Interviewer: What surface of the target does the binder cover?

Designer: A mostly helical face of mammalian Programmed cell death protein 5, where hydrophobic and aromatic side chains lie among polar and charged ones. Structures and outcomes alike are computed, so any judgement of binding is a prediction untested by experiment.

Interviewer: The target sequence is: MADEELEALRRQRLAELQAKHGDPGDAAQQEAKHREAEMRNSILAQVLDQSARARLSNLALVKPEKTKAVENYLIQMARYGQLSEKVSEQGLIEILKKVSQQTEKTTTVKFNRRKVMDSDEDDDY

And the starting minibinder, of 83 residues, is: SWEEERRRREVRRTTMDAMLKLNVIVQKIAEKSGKEELIAEAERIVDNFMKEVQRNPDMTVEEIKRLHERSAEELEEILRKAQ

How do they meet?

Designer: Mainly through the binder's first helix, which lays M16, M19, L20 and V24 across the target's Y73, M77, I95 and V99. The second helix reaches the target's Y80.

Interviewer: The first variant carries M16F and K21D. How does it fare?

Designer: It is far inferior by the score, with no reliable pose. In the starting design, the binder's M16 rests on the target's M77, and K21 lies against the target's Q102. A rigid ring or a reversed charge could disturb that fit, but their effects can't be separated.

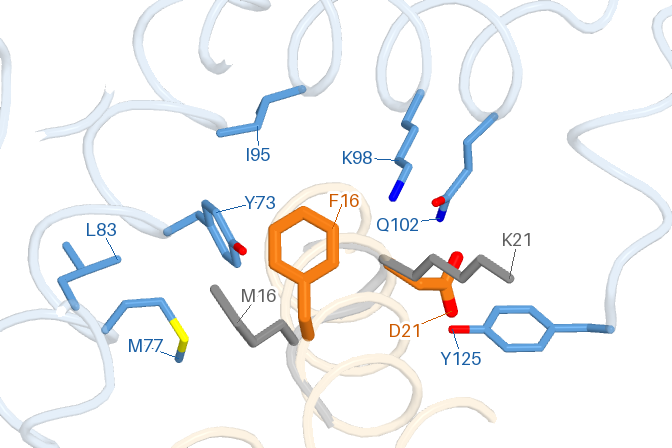
M16F and K21D, overlaid on the earlier pose near the target's M77 and Q102, with old side chains gray, new ones orange and target residues blue. These views use one predicted model apiece and draw its polar contacts as dashes; the text follows the consensus of the predictions, so the two can differ.

Interviewer: What about K28L?

Designer: The modelled interaction gets stronger, and this becomes the working design. Lysine at this first-helix position has no lasting contact, whereas leucine settles against the target's T106 and T107, probably because their methyl groups suit a nonpolar partner. The binder's V24 also gains the target's T103, and M16 gains its Q82.

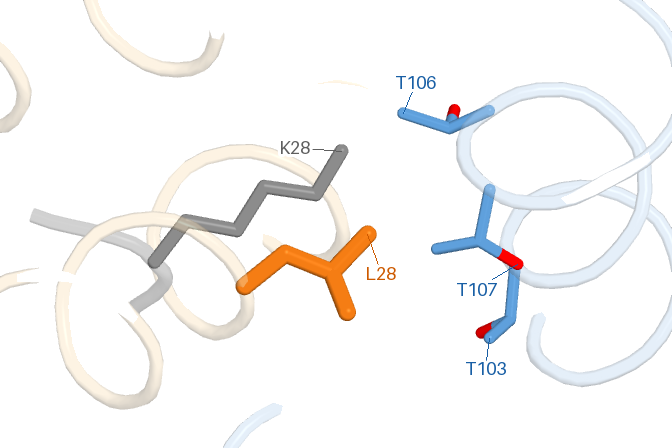
K28L with the target's T103, T106 and T107.

Interviewer: And K21T with V24N?

Designer: By the score, that is far inferior to the working design. Threonine still touches the target's Q102, but asparagine loses valine's contacts with the target's V99 and T103, and the binder's M19 leaves the target's Y73 and Q76. A polar amide plausibly suits this nonpolar spot poorly, though either mutation may contribute.

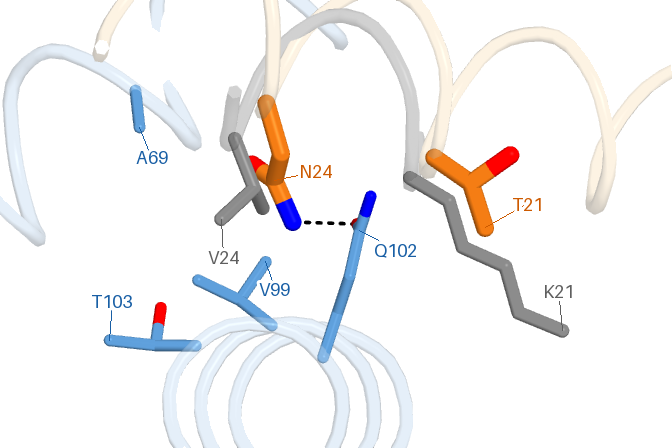
V24N and K21T with the target's V99, Q102 and T103.

Interviewer: What does K21Q do?

Designer: It weakens the modelled interaction. Glutamine lies against the target's Q102 just as lysine does, so the contacts don't explain the difference.

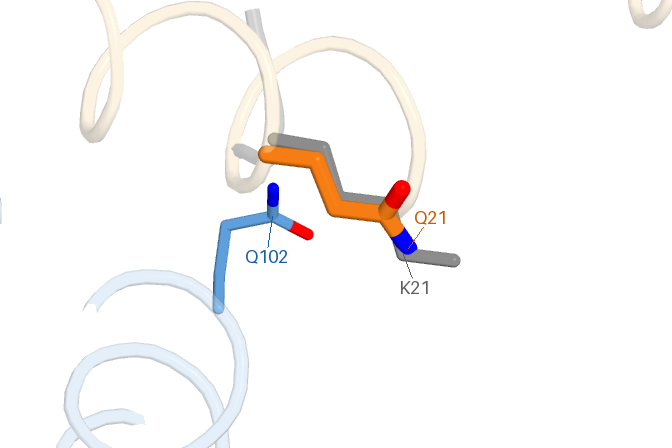
K21Q beside the target's Q102.

Interviewer: How about R12N together with L28H?

Designer: The modelled interaction gets much weaker, and the pose shifts. The binder's R12 only grazes the target's Q82 in the working design, and asparagine holds no steady contact. Histidine keeps the target's T106 but loses T107, while the binder's V24 leaves the target's T103. The more polar ring may suit that patch less well, but it isn't tested alone.

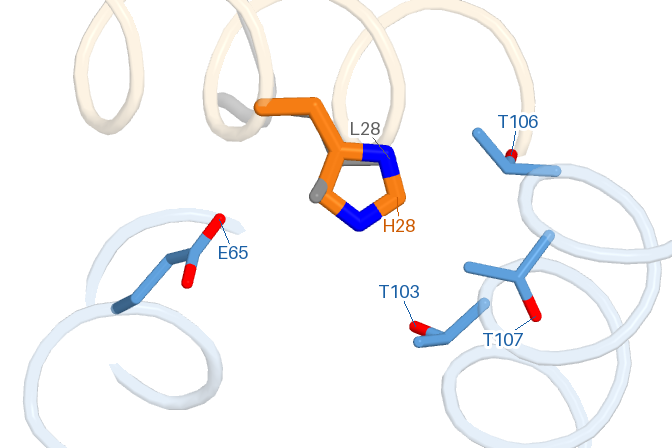
L28H with the target's T103, T106 and T107.

Interviewer: Next is I25L with Q54S.

Designer: That variant is inferior by the score. Position 25 barely reaches the target with either side chain. On the second helix, Q54 rests on the target's Y80, which the shorter serine only brushes, and the binder's L20 also loses the target's I95. Reduced cover of the tyrosine is one possible cause.

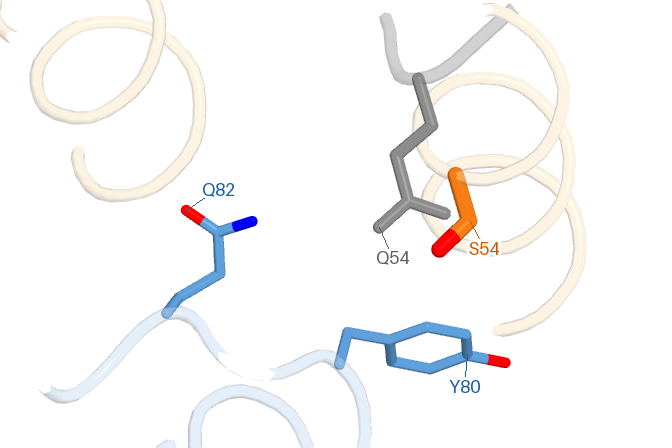
Q54S near the target's Y80 and Q82.

Interviewer: What happens with L28F?

Designer: The score is essentially unchanged, so leucine stays. Phenylalanine keeps the target's T106 and trades T107 for T103, which the binder's V24 gives up. The patch seems to accept either hydrophobic side chain, with no reward for extra bulk.

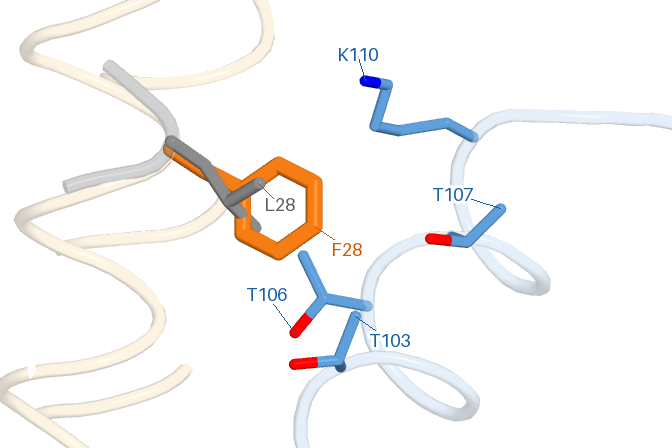
L28F with the target's T103, T106 and T107.

Interviewer: And L20M with E76D?

Designer: The score ranks it far inferior. The binder's L20 nestles among the target's Y73, I95, K98 and V99, and methionine loses I95. On the binder's third helix, E76 skims the target's T106 and K110, while aspartate makes no steady contact. The binder also loses the salt bridge from D17 to the target's K98 and the hydrogen bond from N23 to its Q76. A new salt bridge from D47 to the target's R79 apparently doesn't compensate.

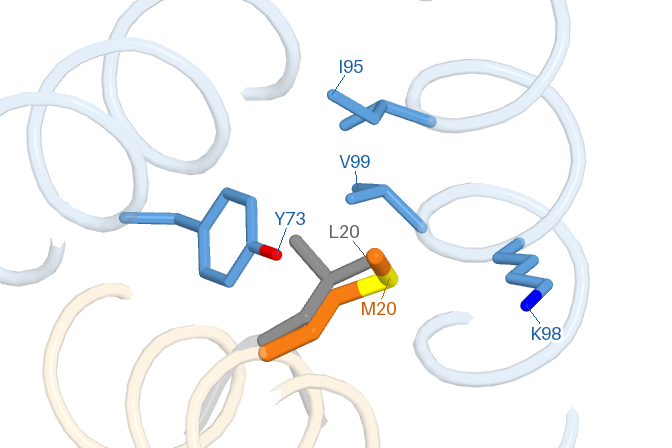
L20M among the target's Y73, I95, K98 and V99.

Interviewer: What about L20I with K21F?

Designer: The modelled interaction becomes much weaker. Isoleucine misses the target's I95, while phenylalanine keeps lysine's contact with the target's Q102. The binder's M16 and Q27 also come away from the target's Q82 and E65, respectively. This variant doesn't show which mutation costs more.

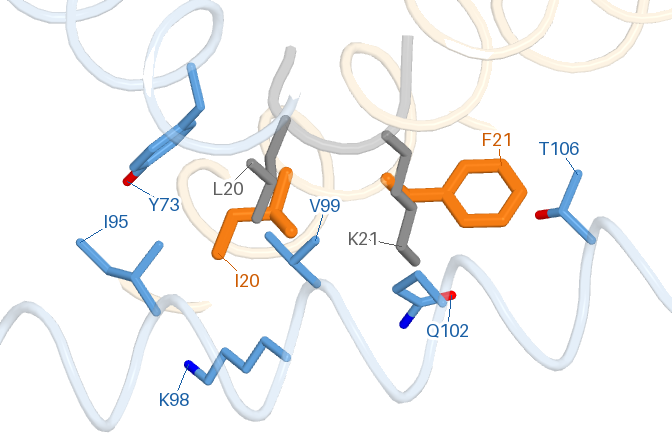
L20I and K21F with the target's Y73, I95, V99 and Q102.

Interviewer: And L20V?

Designer: It is inferior by the score. Valine retains the target's Y73, K98 and V99, but it is a carbon smaller than leucine and no longer meets I95. It probably leaves the site underfilled.

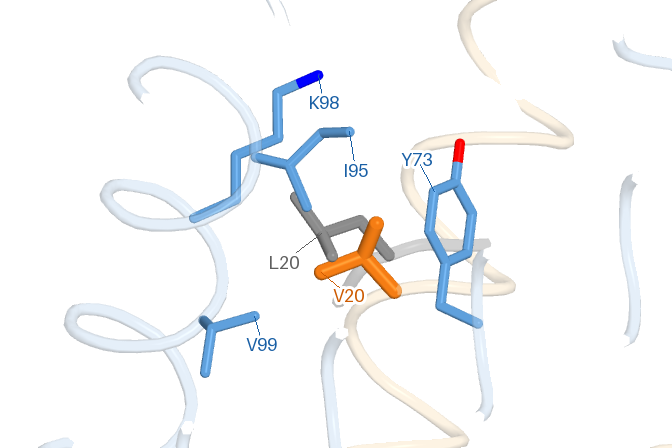
L20V among the target's Y73, I95, K98 and V99.

Interviewer: How does L20I do by itself?

Designer: The modelled interaction gets weaker. Here isoleucine keeps all of leucine's partners, including the target's I95, although the binder's M16 and Q27 again lose their contacts with Q82 and E65. Shape may matter as well as size, since isoleucine branches nearer the backbone. The drop is larger when K21F is present, suggesting that mutation has its own cost.

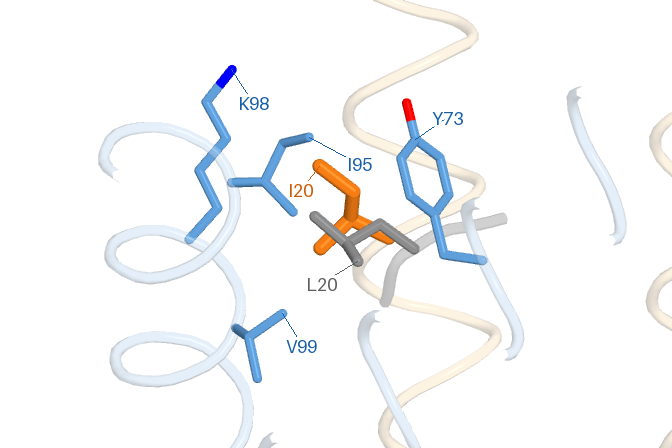
L20I among the target's Y73, I95, K98 and V99.

Interviewer: And L20Y?

Designer: Far inferior by the score, and no trustworthy pose emerges. Tyrosine's large ring and polar hydroxyl probably don't fit where leucine sits, between the target's Y73, I95 and V99.

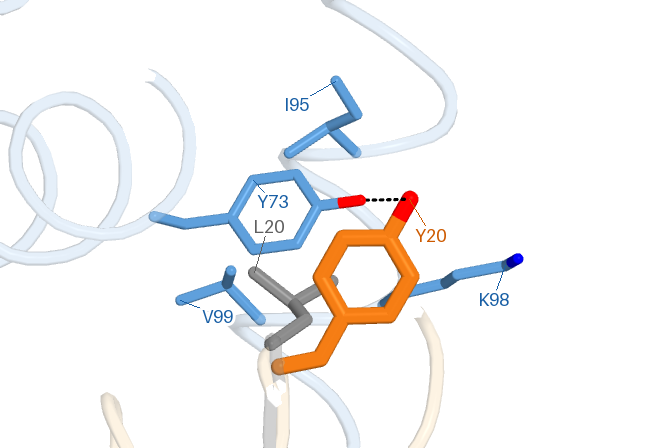
L20Y with the target's Y73, I95, K98 and V99.

Interviewer: What comes of R12Y with M50F?

Designer: The score stays about level, and neither mutation is kept. The pose shifts, with tyrosine lying against the target's Y80 and Q82, where arginine only brushes Q82. On the second helix, phenylalanine keeps methionine's contact with the target's Y80 and swaps Q82 for Q76 and R79. Losses may offset those gains, as the binder's D17 drops its salt bridge and M19 leaves the target's M77.

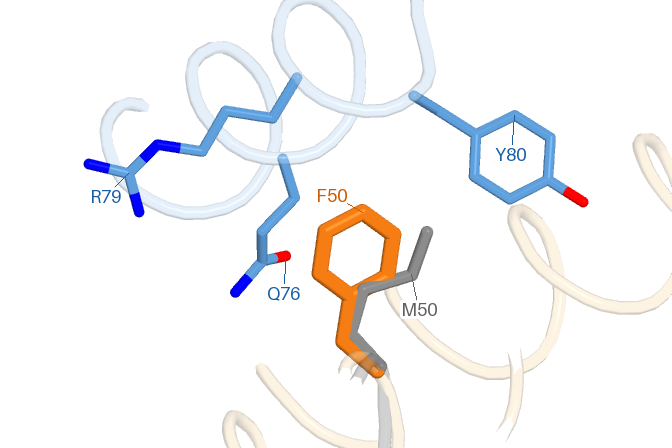
M50F with the target's Q76, R79 and Y80, the old binder overlaid on the new pose.

Interviewer: What about L79A?

Designer: The modelled interaction weakens. This third-helix leucine hardly touches the target's T106. In the variant, the target's F111 meets the alanine and the binder's L28 and K32, while M16 loses the target's Q82. Those contacts don't readily explain the decline; leucine may help support the binder's own fold.

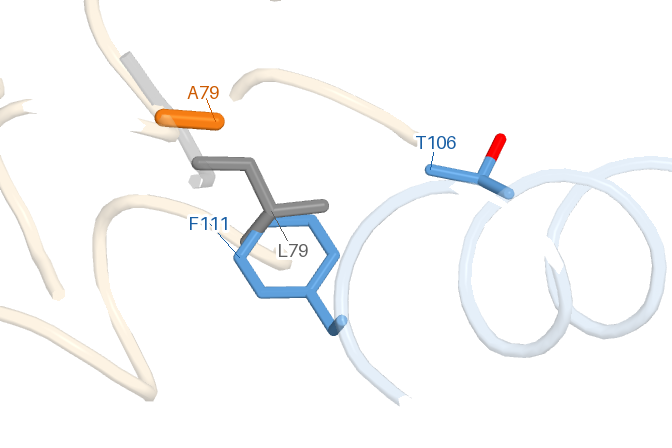
L79A with the target's T106 and F111.

Interviewer: And N23F with E31Q?

Designer: That is far inferior by the score, with no dependable pose. Both sit on the first helix. N23 rests on the target's Y73 and hydrogen-bonds to its Q76, a bond that phenylalanine's side chain can't make. E31Q removes a negative charge beside the target's E65, which might be expected to help, so N23F is the likelier cause, though that is unproven.

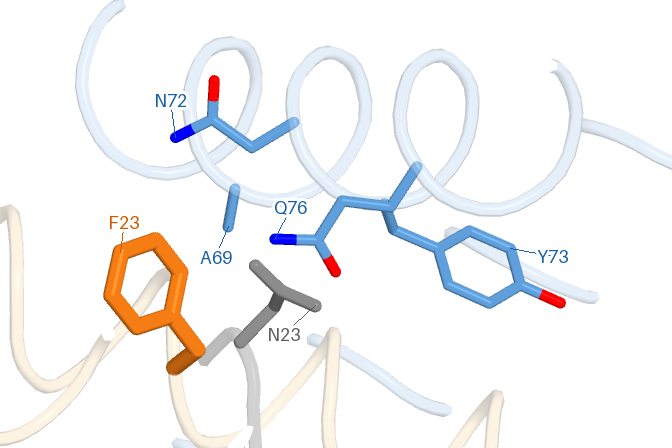
N23F overlaid on the earlier pose, near the target's N72, Y73 and Q76.

Interviewer: How does K21H compare?

Designer: The modelled interaction is weaker. Histidine, like lysine, touches the target's Q102, so the contacts again offer no explanation. Lysine's positive charge or long, flexible chain may be what matters.

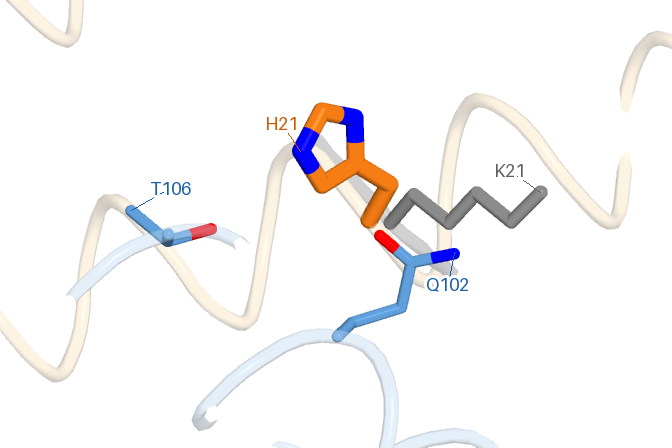
K21H with the target's Q102 and T106.

Interviewer: And D47Q with Q54Y?

Designer: It is superior by the score, and both mutations enter the working design. On the second helix, glutamine at 47 gives up aspartate's hydrogen bond to the target's Y80 and finds no steady partner. Tyrosine at 54 lies against Y80, as glutamine did before it. A broad aromatic ring plausibly covers that tyrosine better, but neither mutation is isolated.

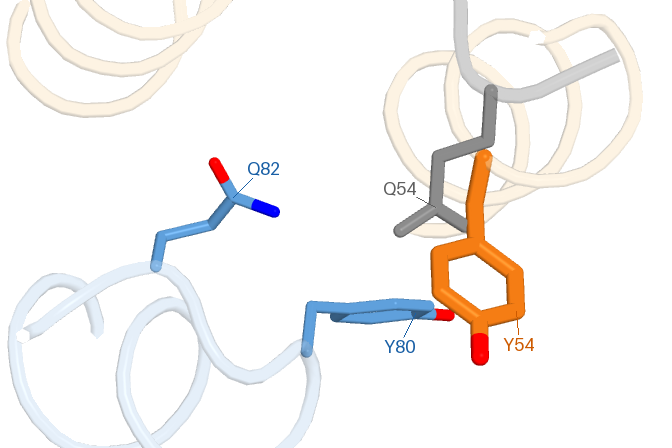
Q54Y with the target's Y80 and Q82.

Interviewer: Which design comes out best overall?

Designer: The one carrying K28L, D47Q and Q54Y. It is far superior to the start by the score, and its interface is predicted with confidence.

Its sequence is: SWEEERRRREVRRTTMDAMLKLNVIVQLIAEKSGKEELIAEAERIVQNFMKEVYRNPDMTVEEIKRLHERSAEELEEILRKAQ

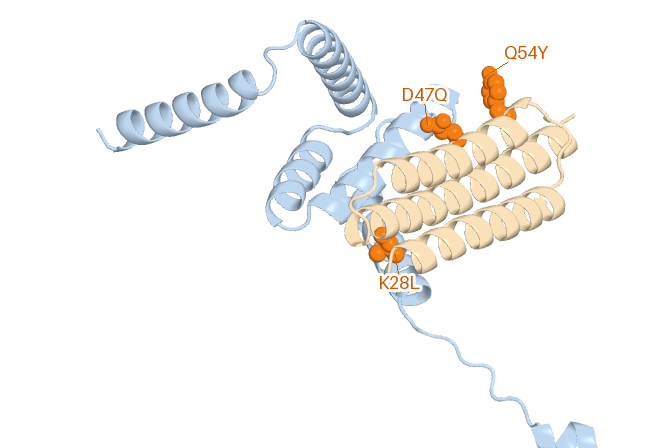
The final complex, with the target pale blue, the binder pale orange and the side chains changed by K28L, D47Q and Q54Y as orange spheres.

Interviewer: So what does this target want from a binder?

Designer: The predictions favor a hydrophobic stripe along the first helix. At its center is leucine at 20, against the target's Y73, I95, K98 and V99, flanked by M16 and M19 on the target's M77 and by V24 on its V99 and T103. Leucine or phenylalanine at 28 extends the stripe over the target's threonines.

Around that stripe, they favor lysine at 21 and leucine at 79. Paired mutations give more tentative support to asparagine at 23, bonded to the target's Q76, and to tyrosine at 54, with glutamine at 47, joining M50 on the target's Y80.

They argue against smaller, bulkier or differently branched side chains at 20 and, less firmly, against polar ones at 24 and 28 or aromatic rings at 16 and 23.